Client: How does a binder grip a surface where charged side chains crowd around a few nonpolar ones? My target is the nucleotide modification associated domain-containing protein, and I have a 76-residue minibinder.

Target: MTKPTTITEFSEASSNYYETLHNILVSKQTDYGPSNIANAPGGPLNGLRVRIYDKISRINNLIESGAQPENESLVDSFLDLANYAVIATMVLDDKWPDPRRWEHE

Starting binder: QDFSDAELDFIDDFEDDLDDYLDDADDGGDDDDREDFLDYFYDIFGYNYKFFDLSNPEEYEWLRNEFRDMLRDYFR

Consultant: It has to cover the nonpolar patches of this mostly helical site without stranding charges away from water or a partner. Every structure and outcome here is a computer prediction, not a measurement.

Client: What does W62I do? In the binder's third helix, W62 lies against target A40, P41, G47 and V50.

Consultant: It ranks far worse than the start, with no reliable placement on the target. Isoleucine is hydrophobic too, but probably cannot span the patch that the broad indole ring covers.

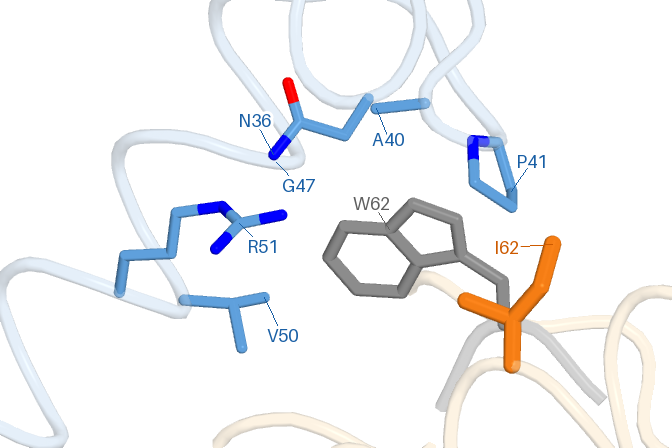
W62I by target N36, A40, P41, G47, V50 and R51, with the old side chain gray, the new one orange and target residues blue. Dashes in these pictures mark polar contacts in a single prediction; a bond that most other predictions lack is treated as absent in the text.

Client: Binder E59, in the same helix, touches target P41. How about E59Y?

Consultant: That ranks worse, and its pose is uncertain. Aromatic rings often stack well on proline, so the original contact does not explain the loss.

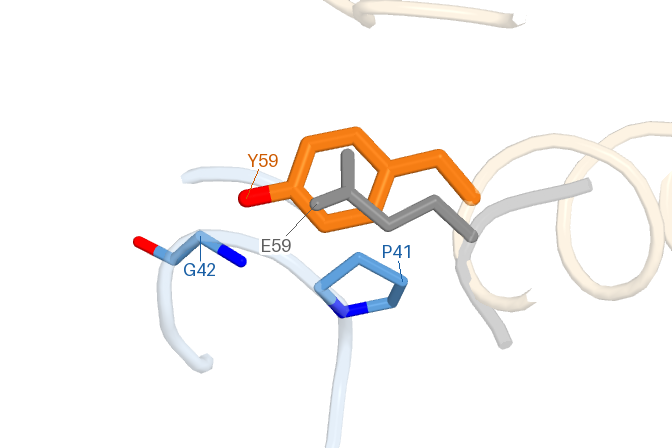
E59Y beside target P41 and G42.

Client: And Y47F/E66G? Binder Y47, in helix 2, meets target Y53, while E66 in helix 3 forms a salt bridge with target R51, close to the target's negative D54.

Consultant: The pair ranks worse, with no dependable pose. Glycine removes the bridge and may loosen the helix, though the lost tyrosine hydroxyl could also matter.

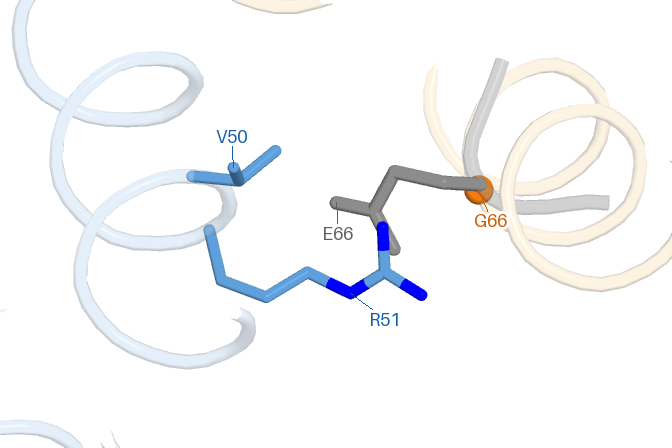
E66G near target V50 and R51.

Client: What if E59L/E66L replaces the glutamates facing target P41 and R51?

Consultant: This variant ranks far worse and cannot be placed with confidence. Leucine offers the arginine no countercharge, a plausible cost, but the two edits cannot be separated.

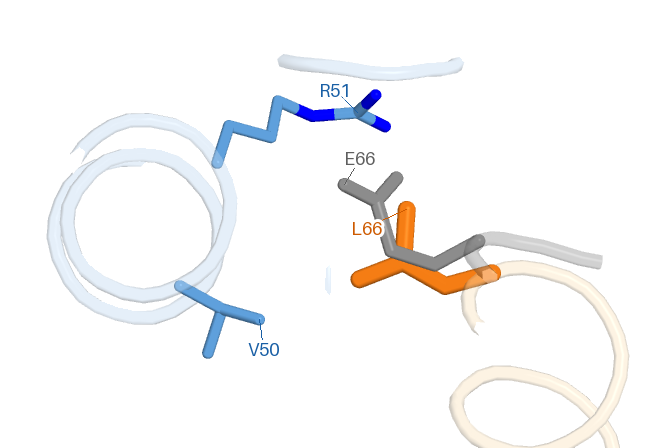
E66L with target V50 and R51.

Client: Binder L63 in helix 3 only grazes target V50, and the binder's terminal R76 pairs with target D76. How does L63M/R76Y fare?

Consultant: Worse than the start, with its contacts unresolved. Losing the charge pair may hurt, or the flexible methionine may fit less well.

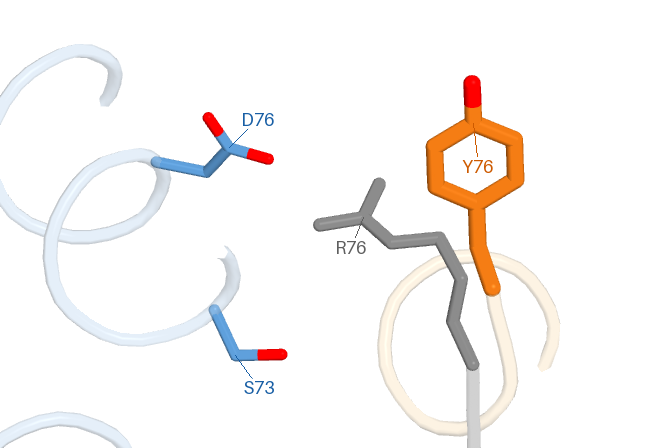
R76Y near target S73 and D76.

Client: W62L/E66Q changes both the ring over target P41 and the bridge to target R51. What happens?

Consultant: It ranks far worse, and no clear pose emerges. As with W62I, a smaller side chain probably leaves the patch underfilled, and here a charge goes too.

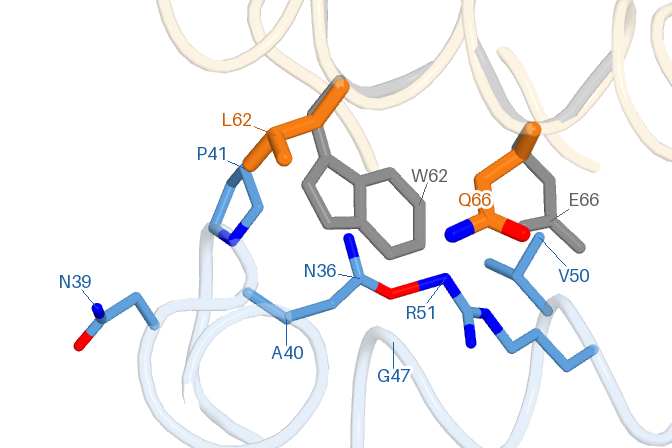
W62L/E66Q laid onto the earlier design's pose, near target N36, P41, V50 and R51.

Client: Binder F51, in helix 2, leans on target R49, and there is a backbone hydrogen bond to target N46. What about F51Y/E66H, which also alters the partner of target R51?

Consultant: The combination ranks worse, without a trustworthy structure. Mostly neutral histidine is probably a poor substitute beside arginine, while the tyrosine's own effect is unknown.

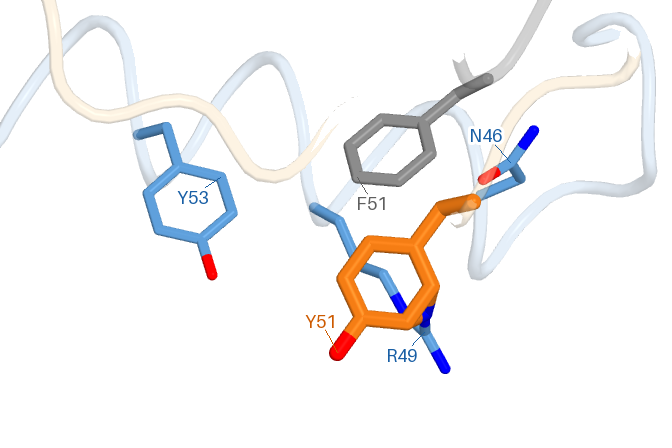
F51Y among target N46, R49 and Y53.

Client: And E66K alone, at that spot between target R51 and D54?

Consultant: It ranks worse, and its placement is unclear. Lysine might suit the aspartate but would repel the arginine, suggesting that the bridge to target R51 matters more.

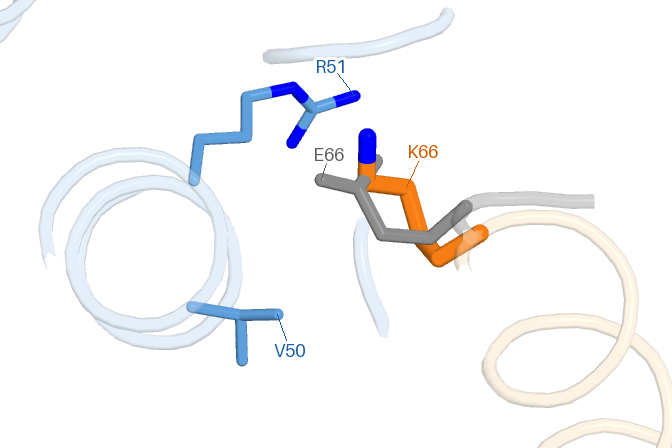
E66K beside target V50 and R51.

Client: In binder helix 2, Y47 and N48 touch target Y53 and V50, respectively. What does Y47W/N48R give?

Consultant: A design that ranks far worse and has no settled pose. Both side chains grow, so crowding is plausible, as is repulsion from the target's arginines.

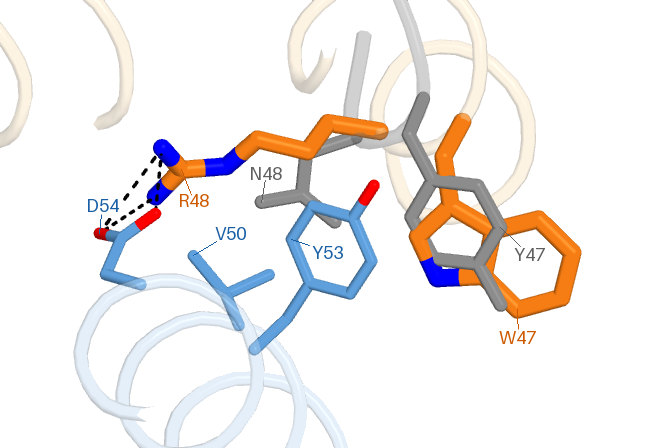
Y47W/N48R with target V50, Y53 and D54.

Client: How about E58Y/Y74I in helix 3? Binder E58 has no lasting contact, while Y74 meets target R58 through packing and a backbone hydrogen bond.

Consultant: That ranks worse, so the start remains the best design so far. The geometry is uncertain; isoleucine may miss the ring's contact with arginine, though either edit could be responsible.

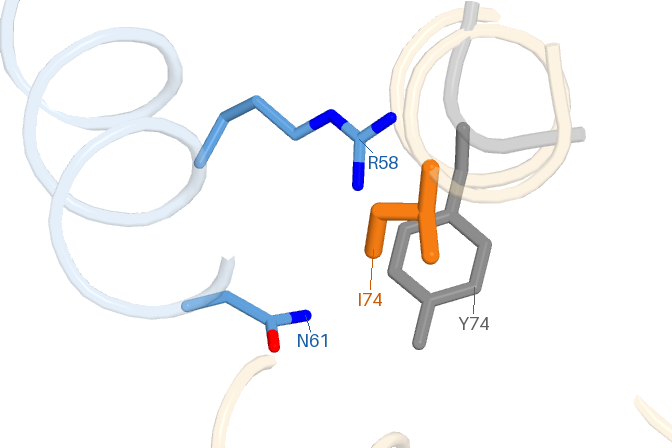
Y74I near target R58 and N61.

Client: Binder M70, also in helix 3, rests against target D54. What does M70I do?

Consultant: It ranks far better and becomes the best design so far. I70 still touches target D54. Binder Y40 gains a hydrogen bond to the backbone of target R58 and contact with target N61, and binder W62 gains a hydrogen bond to target N36. The bridge to target D76 goes, as does the packing of binder I44 and Y74 against target S57 and R58. The shorter, stiffer isoleucine may let the helices settle differently.

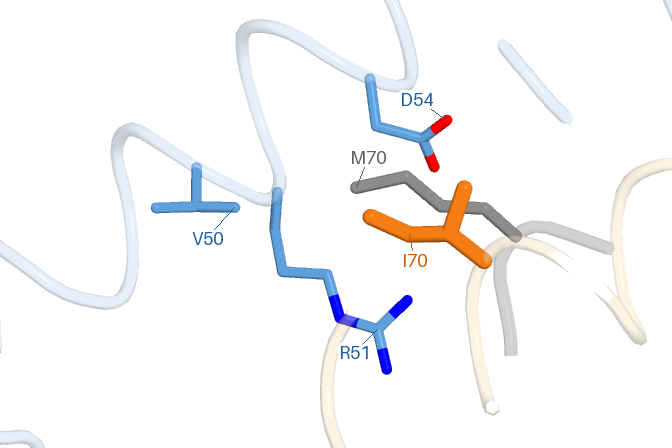
M70I with target V50, R51 and D54.

Client: With I70 carried forward, what about E59V/W62L? Both old residues touch target P41, and the tryptophan also reaches target N36, A40 and G47.

Consultant: They rank far worse together, with no credible pose. Leucine lacks the indole's breadth and its hydrogen bond donor, a likely cost in line with the other replacements there.

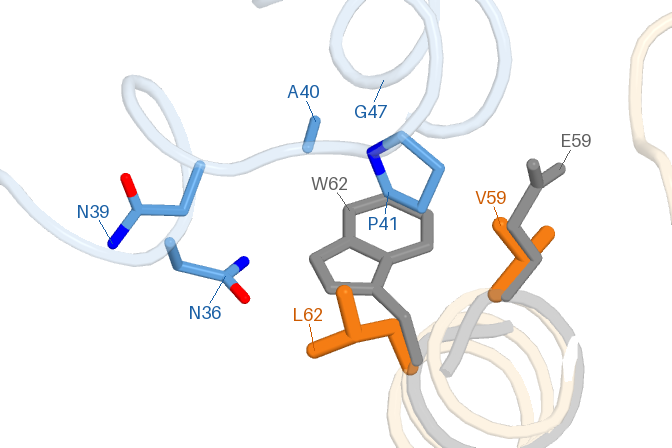
E59V/W62L laid onto the earlier design's pose, near target N36, A40, P41 and G47.

Client: And N48H/E59Q, at the positions touching target V50 and P41?

Consultant: This ranks far worse. Both contacts survive, and binder H48 adds contact with target Y53 and a hydrogen bond to target D54. However, binder Y40 and D43 lose hydrogen bonds to target D54 and S57, and binder I44 leaves target Y53. The local gain seems to disturb the rest of helix 2.

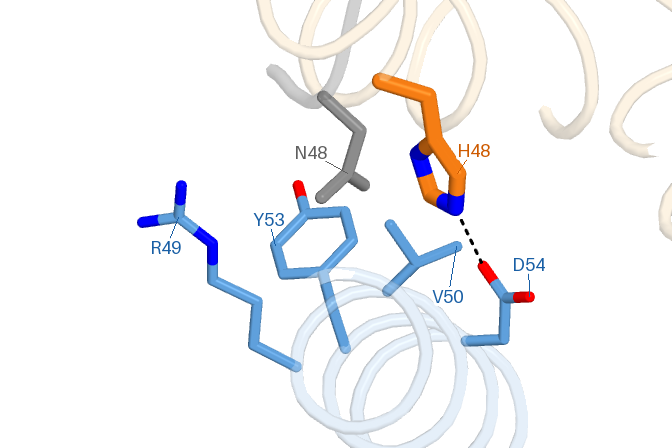
N48H among target R49, V50, Y53 and D54.

Client: Binder Q1 makes no consistent contact, and Y47 lies against target Y53. How does Q1P/Y47N compare?

Consultant: It ranks better, and both edits are kept. Binder N47 still touches target Y53 and now hydrogen bonds to it, while binder D43 also nestles against that ring. Since P1 has no steady contact, the compact polar asparagine is the likelier cause, though no variant isolates it.

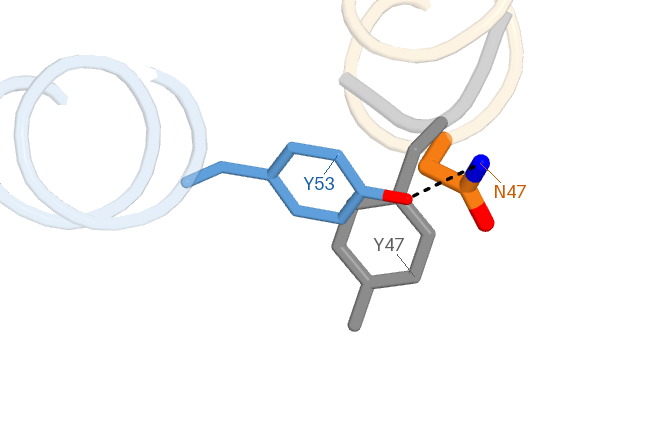
Y47N beside target Y53.

Client: What about F51L/F52L? Binder F51 meets target N46 and R49, and F52, in the following loop, covers target P41 and V50.

Consultant: Against the best design so far it ranks far worse, and its position on the target is doubtful. Leucines preserve hydrophobicity, so ring shape or size probably matters at one or both positions.

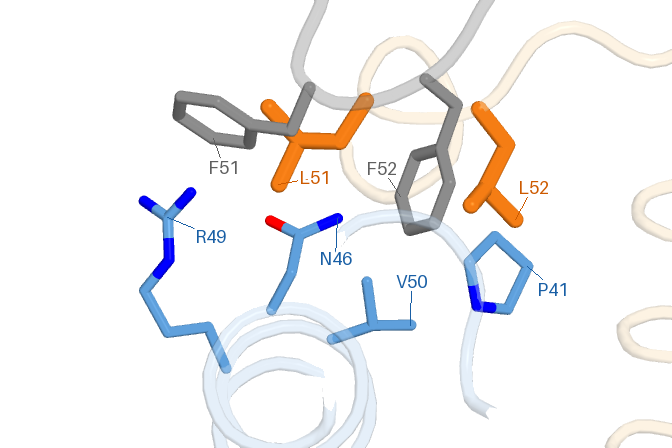
F51L/F52L with target P41, N46, R49 and V50.

Client: And F52A by itself, over target P41 and V50?

Consultant: Far worse, with no convincing pose. This isolates the binder's F52, whose ring probably shields nonpolar surface that a methyl group cannot reach.

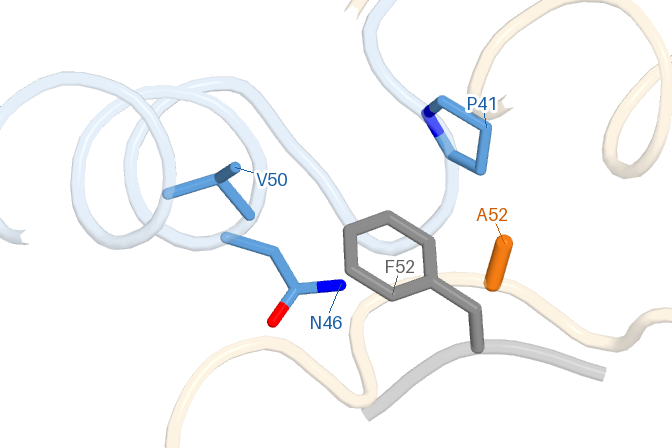
F52A laid onto the earlier design's pose, near target P41, N46 and V50.

Client: Binder I44, in helix 2, now touches target Y53 and D54, and F51 still meets target N46 and R49. What does I44V/F51Y do?

Consultant: It ranks better and is carried forward. Both positions keep their contacts, while binder N48, W62 and Y74 gain packing against target Y53, N36 and R58, respectively. Valine may allow a closer fit while tyrosine preserves the ring. Neither earns sole credit, and F51Y ranks worse in its earlier pairing with E66H.

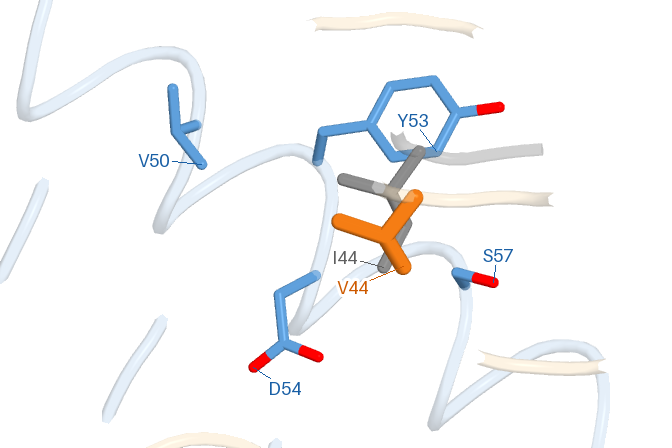
I44V among target V50, Y53, D54 and S57.

Client: Binder N48 now sits against target V50 and Y53. How does N48H fare alone?

Consultant: It ranks worse. Histidine keeps both contacts and adds target R49, but binder D73 ends up near the like-charged target D54. That repulsion may contribute, though both histidine variants are also consistent with a ring being too bulky here.

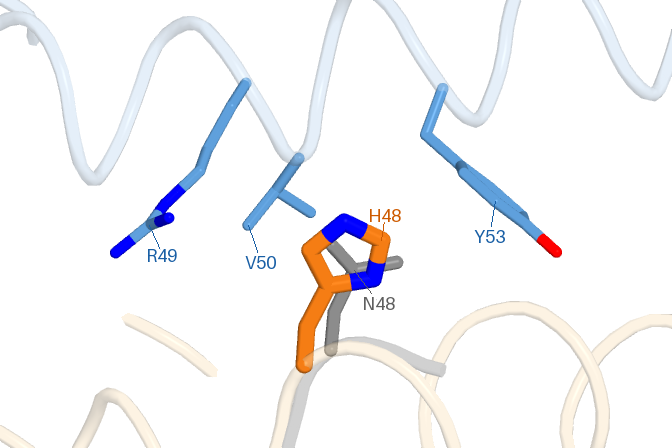
N48H with target R49, V50 and Y53.

Client: Which design is best overall?

Consultant: The one carrying Q1P/I44V/Y47N/F51Y/M70I, which ranks far better than the start and has a confidently predicted interface.

Its sequence: PDFSDAELDFIDDFEDDLDDYLDDADDGGDDDDREDFLDYFYDVFGNNYKYFDLSNPEEYEWLRNEFRDILRDYFR

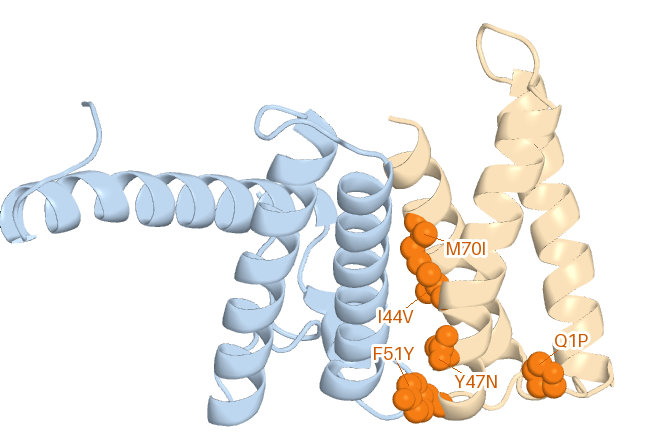
The final complex, with the target pale blue, the binder pale orange and side chains that differ from the start as orange spheres.

Client: So what does this target want from a binder?

Consultant: The predictions favor broad aromatics around target P41: binder W62, which also hydrogen bonds to the backbone of target N36, and F52, which reaches target V50. A ring at binder position 51 lies along target R49. Around target Y53 and D54 they favor compact side chains, most clearly binder I70 and N48, with V44 and N47 supported only by paired edits.

Polar partners complete the modelled interface. Binder E66, D73 and R76 pair with target R51, K55 and D76, respectively; binder Y40 and Y74 meet target R58; and binder D43 hydrogen bonds to target Y53 and S57. Binder Y40, D43 and D73 are never edited, so their importance is inferred from structure alone.

For predicted binding, avoid shrinking the binder's W62 or F52, enlarging N48, or removing the negative charge at 66. Keeping E59 is also favored, although its contact does not show why.